User: The target is a c-type cytochrome from Burkholderiales.

Target sequence: MPVLVGACSGSSEWDGLPPPDLRQMGLYQRSCVHCHEVPGSGAPQRGDRAAWSALERQGLDALVRSVREGKGAMPSRGWCPECSDADFSALITHMRKAQP

Starting minibinder: QLLYTYSLEELKRSVRKHLRWLKKNFKKNGLSEEAFKELKEKIFEDLKISFKEMFSEEEFKEIEKVVKEQ

The two are predicted to dock like this:
Amino acid sequence: MPVLVGACSGSSEWDGLPPPDLRQMGLYQRSCVHCHEVPGSGAPQRGDRAAWSALERQGLDALVRSVREGKGAMPSRGWCPECSDADFSALITHMRKAQP
Amino acid sequence: QLLYTYSLEELKRSVRKHLRWLKKNFKKNGLSEEAFKELKEKIFEDLKISFKEMFSEEEFKEIEKVVKEQ
């Protein structure tokens, strides 16, 4: 099996993704929350399955690229200069999950 | 530590663009001017933390001016 990124798990590329750790949550709280946890901001809100379901159709790699490069109204890297692609992946995983 | 370096002008343009967008959405969705002012202040506080090693105090004053202008 190749060791290529872009897990070919068999069910969904989203199901096995690790949640953010404490360092990544700190990055999230200084950056993503200003739009993604502010109802009425215009950004897809954390836990909004309808919004995130639509975005997920692009695939994880495309979403990470959009964060890294910026797209539309979202600033490049979400104003997180120290975030890696793996950090973006974990934070997307956090935001896409339904709230209990 | 830093994986990406913004120039001062890149960050100023990004802040201006994004805050204008936020202000438009706050107005459209009936959120108060006070709520927007509070959000701007928190954004600036966190920008200072996140970009601390890229910009001087004088450069942060330029960024603050952009934030206050929106």

Nothing here is measured; all structures and effects on binding are a model's predictions.

Suppose someone swaps N29F into the binder. Is that an upgrade?

Reply: No, a large predicted downgrade. Binder N29 rests on target G40 and hydrogen-bonds to its backbone. Phenylalanine cannot make that bond and lies against target P39 instead, while binder K17, W21 and L22 also lose contacts. The small polar side chain probably helps seat the first helix.

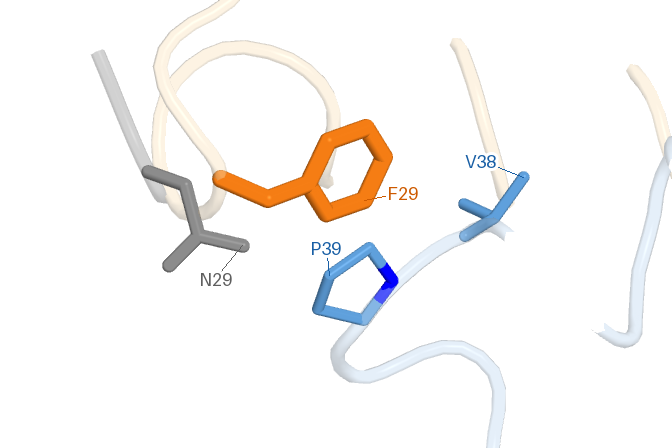
N29F near target V38 and P39, with the old binder overlaid on the new pose, the old side chain gray, the new orange and target residues blue. Each close-up shows one of several predicted models, with close polar atoms joined by dashes; a bond that most other predictions lack is treated as absent in the text.

User: Does Q1H/N25H/N29S improve binding, or is it a liability?

Reply: It's a predicted liability. Binder S29 preserves the bond to target G40, but H25 lacks the one N25 makes to the target's S41 backbone. Position 1 has no stable contact either way. The missing bond may matter, though no edit is isolated.

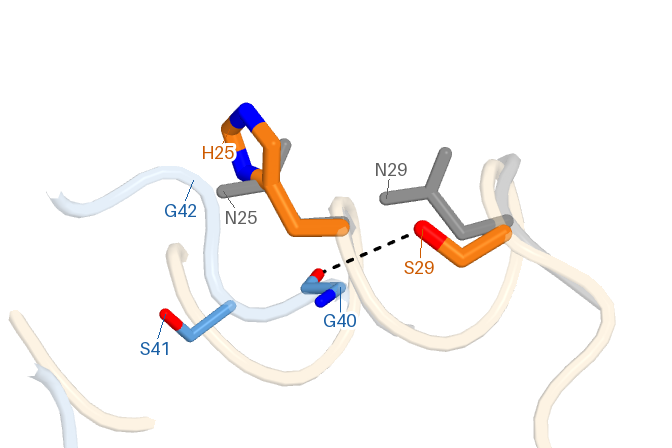
N25H/N29S beside target G40, S41 and G42.

User: Is the Y6F/I43S/D46T variant expected to keep, gain or lose binding?

Reply: It's expected to lose binding. Without its hydroxyl, binder residue 6 gives up hydrogen bonds to target S76 and shifts from W79 to R77 and P81. Binder S43 only grazes target W79, and both S43 and T46 let go of target H34. Any of these losses could contribute.

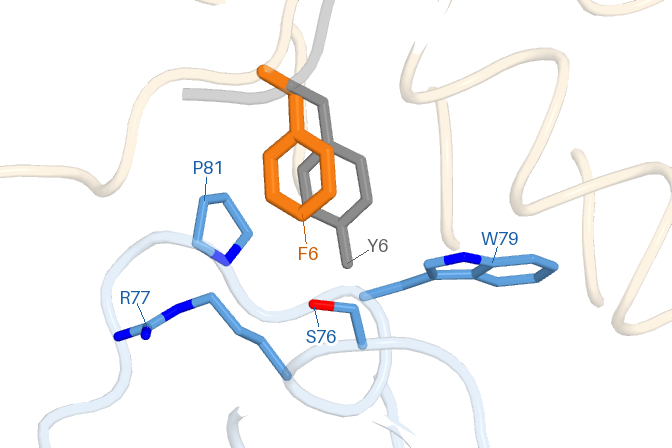
Y6F among target S76, R77, W79 and P81.

User: Would swapping in Y4M/D46E/I49M be an upgrade?

Reply: No, a modelled downgrade. Binder M4 adds packing and a backbone bond with target P81, and M49 stays on target R30. The longer E46, however, loses aspartate's packing and hydrogen bond with target H34, suggesting that reach matters even when charge is conserved.

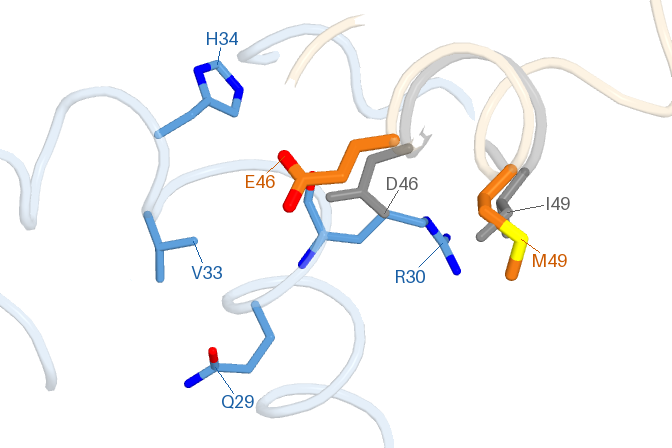
D46E/I49M with target Q29, R30, V33 and H34.

User: Does H18I help binding or hurt it?

Reply: It improves predicted binding, and this variant becomes the working design. Binder H18 touches target C35, P75 and W79 and bonds to the A73 backbone. Isoleucine retains only P75 and W79, while binder L39 gains target V38. This largely nonpolar patch seems to prefer a hydrocarbon side chain, even at the cost of a hydrogen bond.

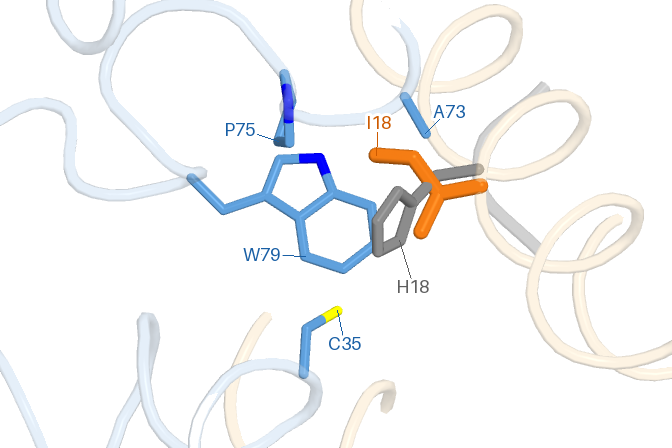
H18I with target C35, A73, P75 and W79.

User: Should I expect Y6M/I43F/M54Y to keep, gain or lose binding?

Reply: Expect a large loss. Binder M6 forfeits tyrosine's hydrogen bonds to target S76. F43 still meets target H34 and W79, and Y54 target P81, but binder I18 leaves target P75 and binder L39 leaves target H34. The added rings may disturb the surrounding fit.

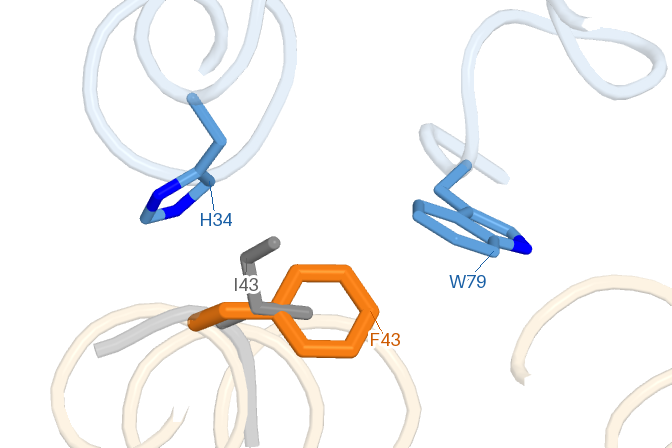
I43F beside target H34 and W79.

User: Suppose M54L goes in. Is that an upgrade?

Reply: Yes, a predicted upgrade, and it joins the working design. Both side chains lie against target P81, but binder E10 now hydrogen-bonds to target S76 and binder I18 reaches target A73. Leucine, being less flexible, may cover the proline at a lower cost in lost motion.

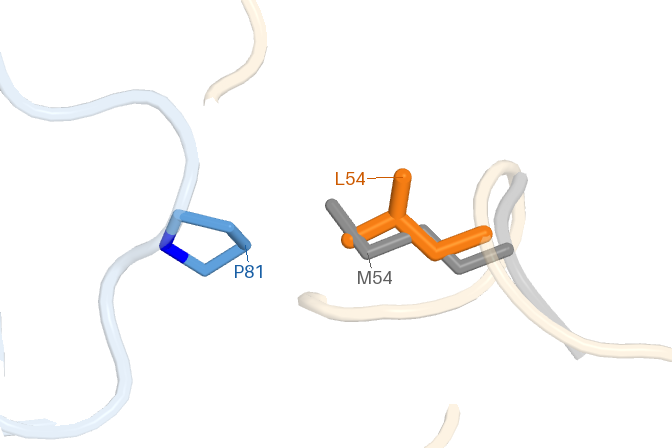
M54L next to target P81.

User: Is E34K an improvement or a liability?

Reply: Neither; it's predicted to be neutral, so the working design keeps E34. Neither side chain holds a contact with the target, which probably explains why reversing the charge matters so little.

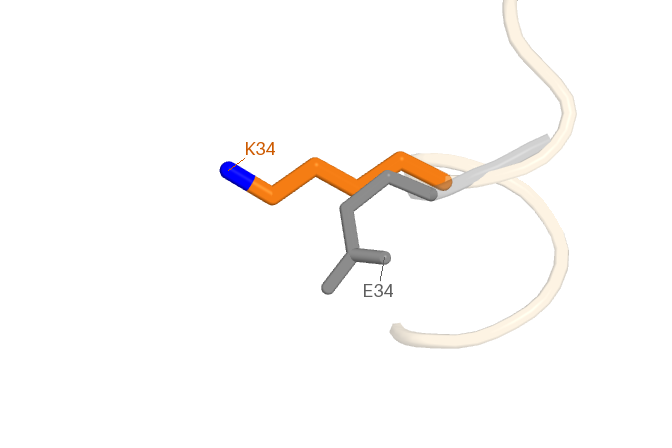
E34K, with no target residue close enough to draw.

User: Is Y4F/I18L/K42T likely to keep, gain or lose binding?

Reply: It's predicted to gain, and all three edits carry forward. Binder F4 adds packing against target P81 while keeping its backbone bond there. L18 adds target C35 to A73, P75 and W79, and T42 settles against target H34, which lysine only brushes. Closer packing plausibly helps, but no single edit can take the credit.

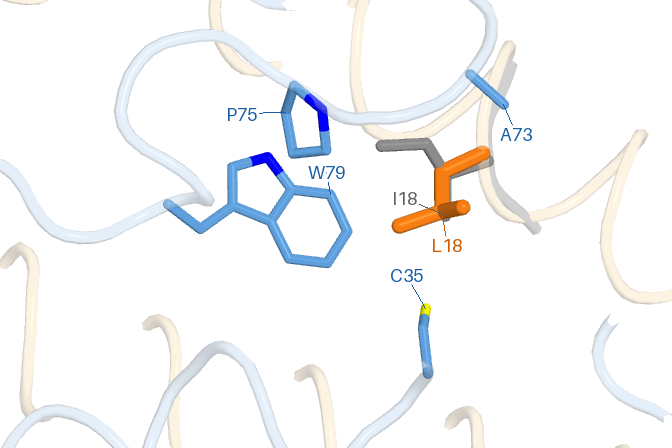
I18L among target C35, A73, P75 and W79.

User: Would S14I be an upgrade?

Reply: No, a large computed downgrade. Binder S14 hydrogen-bonds to target W79; isoleucine substitutes nonpolar contact with P75 and W79. Binder Y6 and E10 also lose bonds to target S76, and binder L11 comes off W79. This spot apparently needs something small and polar despite its greasy neighbours.

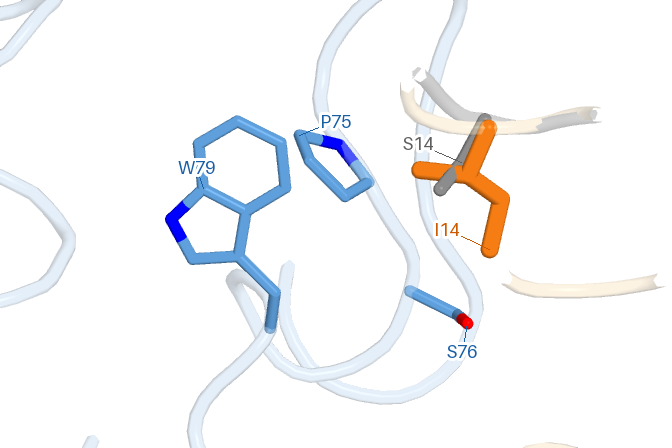
S14I near target P75, S76 and W79.

User: Does I49V improve binding or weaken it?

Reply: Neither, in the prediction, and I49 stays. Both side chains lean on target R30, so isoleucine's extra carbon appears dispensable.

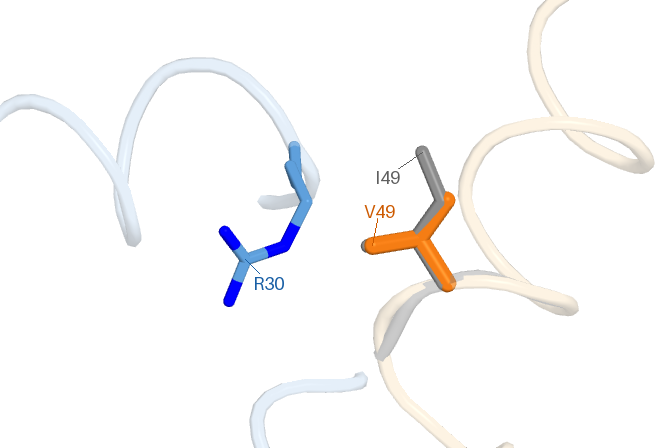
I49V beside target R30.

User: Is the Q1Y/N25Q/I43L variant expected to keep, gain or lose binding?

Reply: It's expected to lose a great deal. Binder Q25 misses the bond to the target's S41 backbone, and Y1 drops a faint contact with target E82. L43 still meets target H34 and W79, but binder L18, W21 and T42 each shed packing. Even conservative changes in length or branching may unsettle the fit.

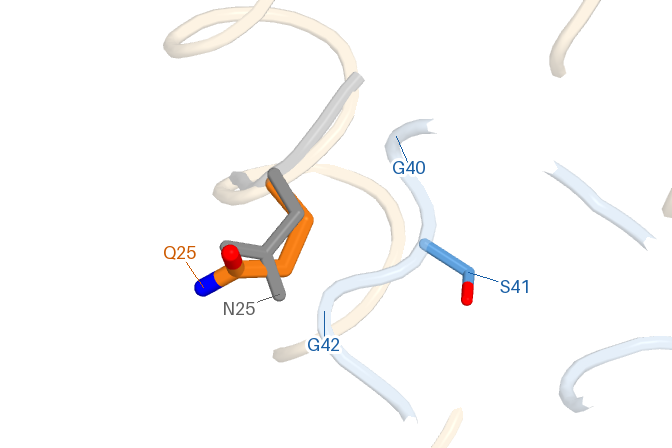
N25Q with target G40, S41 and G42.

User: Suppose someone swaps in L22M. Is that an upgrade?

Reply: No, more of a wash in the model, so L22 remains. Methionine keeps target C35 but leaves S41, and binder L39 loses target H34. New contacts from binder N25 and F26 to target G42 and G40, respectively, may compensate.

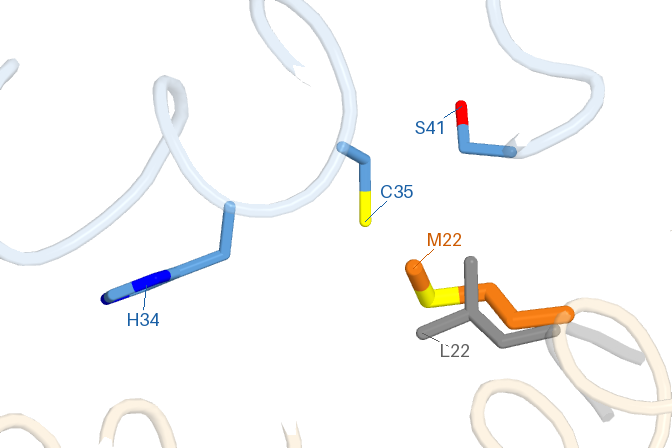
L22M near target H34, C35 and S41.

User: Does W21Y/L22T/L54Y improve binding, or is it a liability?

Reply: It's a modelled liability. Binder Y21 gains a bond to the target's G42 backbone but gives up tryptophan's contact with target S41 and A43. T22 loses target C35, while Y54 remains on target P81. Reduced coverage by the first helix is one plausible cause.

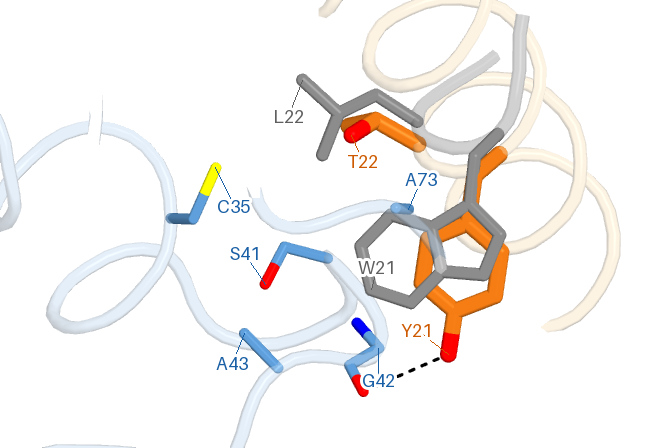
W21Y/L22T with target C35, S41, G42, A43 and A73.

User: Should L11E/L18Y/F51L keep, gain or lose binding?

Reply: It's predicted to lose heavily. In the working design, L11, L18 and F51 all touch target W79. The variant has no reliably modelled placement, so its contacts cannot explain the result. Adding charge and resizing side chains around that tryptophan may disrupt the nonpolar cluster.

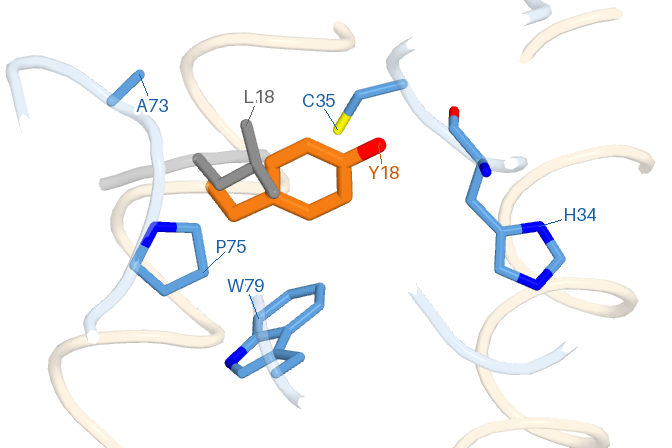
L18Y with target H34, C35, A73, P75 and W79.

User: Would putting in L47W be an upgrade?

Reply: No, a predicted downgrade. Either residue contacts target W79, but with tryptophan, binder Y6 and E10 lose bonds to target S76 and binder T42 leaves target H34. The larger ring probably nudges the interface out of position.

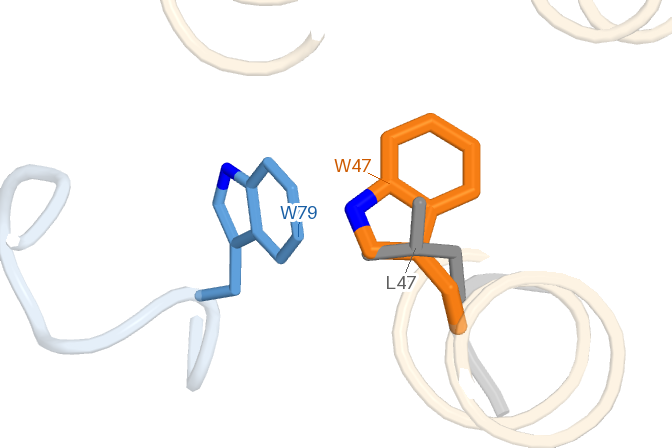
L47W beside target W79.

User: Is Q1R/L2H/L31N a benefit or a liability?

Reply: Neither; computed binding is about the same, and the edits are not kept. Binder positions 1 and 2 at most skim the target. N31 trades leucine's packing on target G40 for a bond to the P39 backbone, while binder Y6 loses a bond to target S76 but gains packing on W79 and P81. These exchanges may cancel.

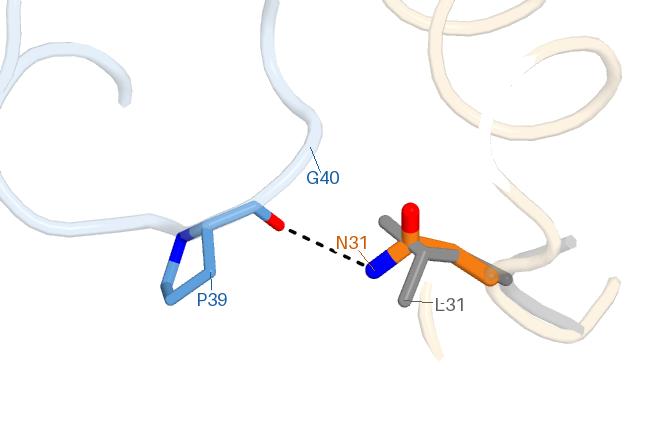
L31N near target P39 and G40.

User: Is F4W expected to keep, gain or lose binding?

Reply: It's expected to lose binding. Both residues sit against target R77 and P81 and make the same backbone bond to P81, so the contacts leave this loss unexplained.

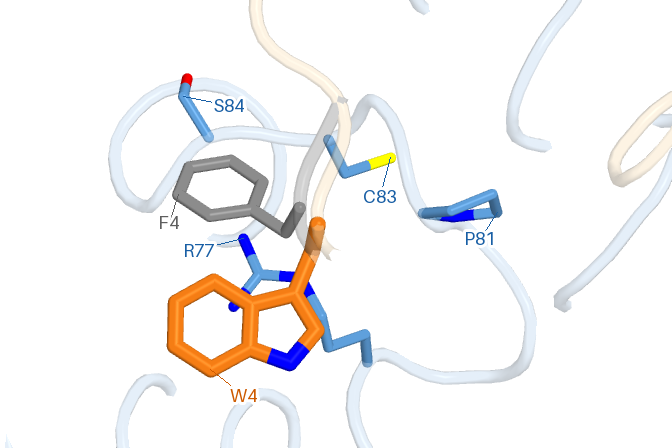
F4W with target R77, P81, C83 and S84.

User: Which design comes out best, and what does this target want from a binder?

Reply: The best carries Y4F/H18L/K42T/M54L and is predicted to bind far better than the start, with a confidently modelled interface.

Final sequence: QLLFTYSLEELKRSVRKLLRWLKKNFKKNGLSEEAFKELKETIFEDLKISFKELFSEEEFKEIEKVVKEQ

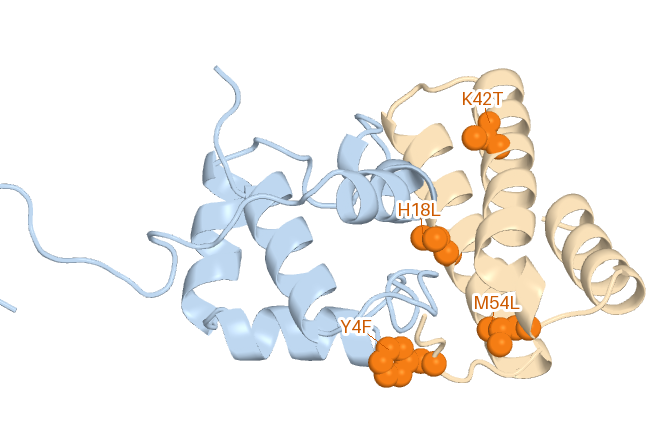
The whole final complex, with the target pale blue, the binder pale orange and side chains that differ from the start as orange spheres.

The predictions favor a nonpolar cradle for target W79, built from binder L11, V15, L18, I43, L47 and F51, with a small polar S14 supplying a hydrogen bond. They prefer an aliphatic residue to histidine at binder position 18, and leucine to methionine at 54, which joins F4 against target P81.

Around that core, the favored design hydrogen-bonds to the target's loops: binder Y6 and E10 to target S76, and binder K17, N25 and N29 to the backbones of target G72, S41 and G40, respectively. Binder W21 spreads over target S41 to A43, while binder D46 spans target R30 and H34, with T42 also on that histidine. Binder positions 22, 34 and 49 tolerate methionine, lysine and valine, respectively.

The predictions argue against extra bulk at binder positions 14 and 29 above all, and against tryptophan at 4 or 47. Less certainly, because those edits come in groups, they also disfavor replacing binder Y6, W21, N25, I43 or D46, or placing a charge in the cluster around target W79.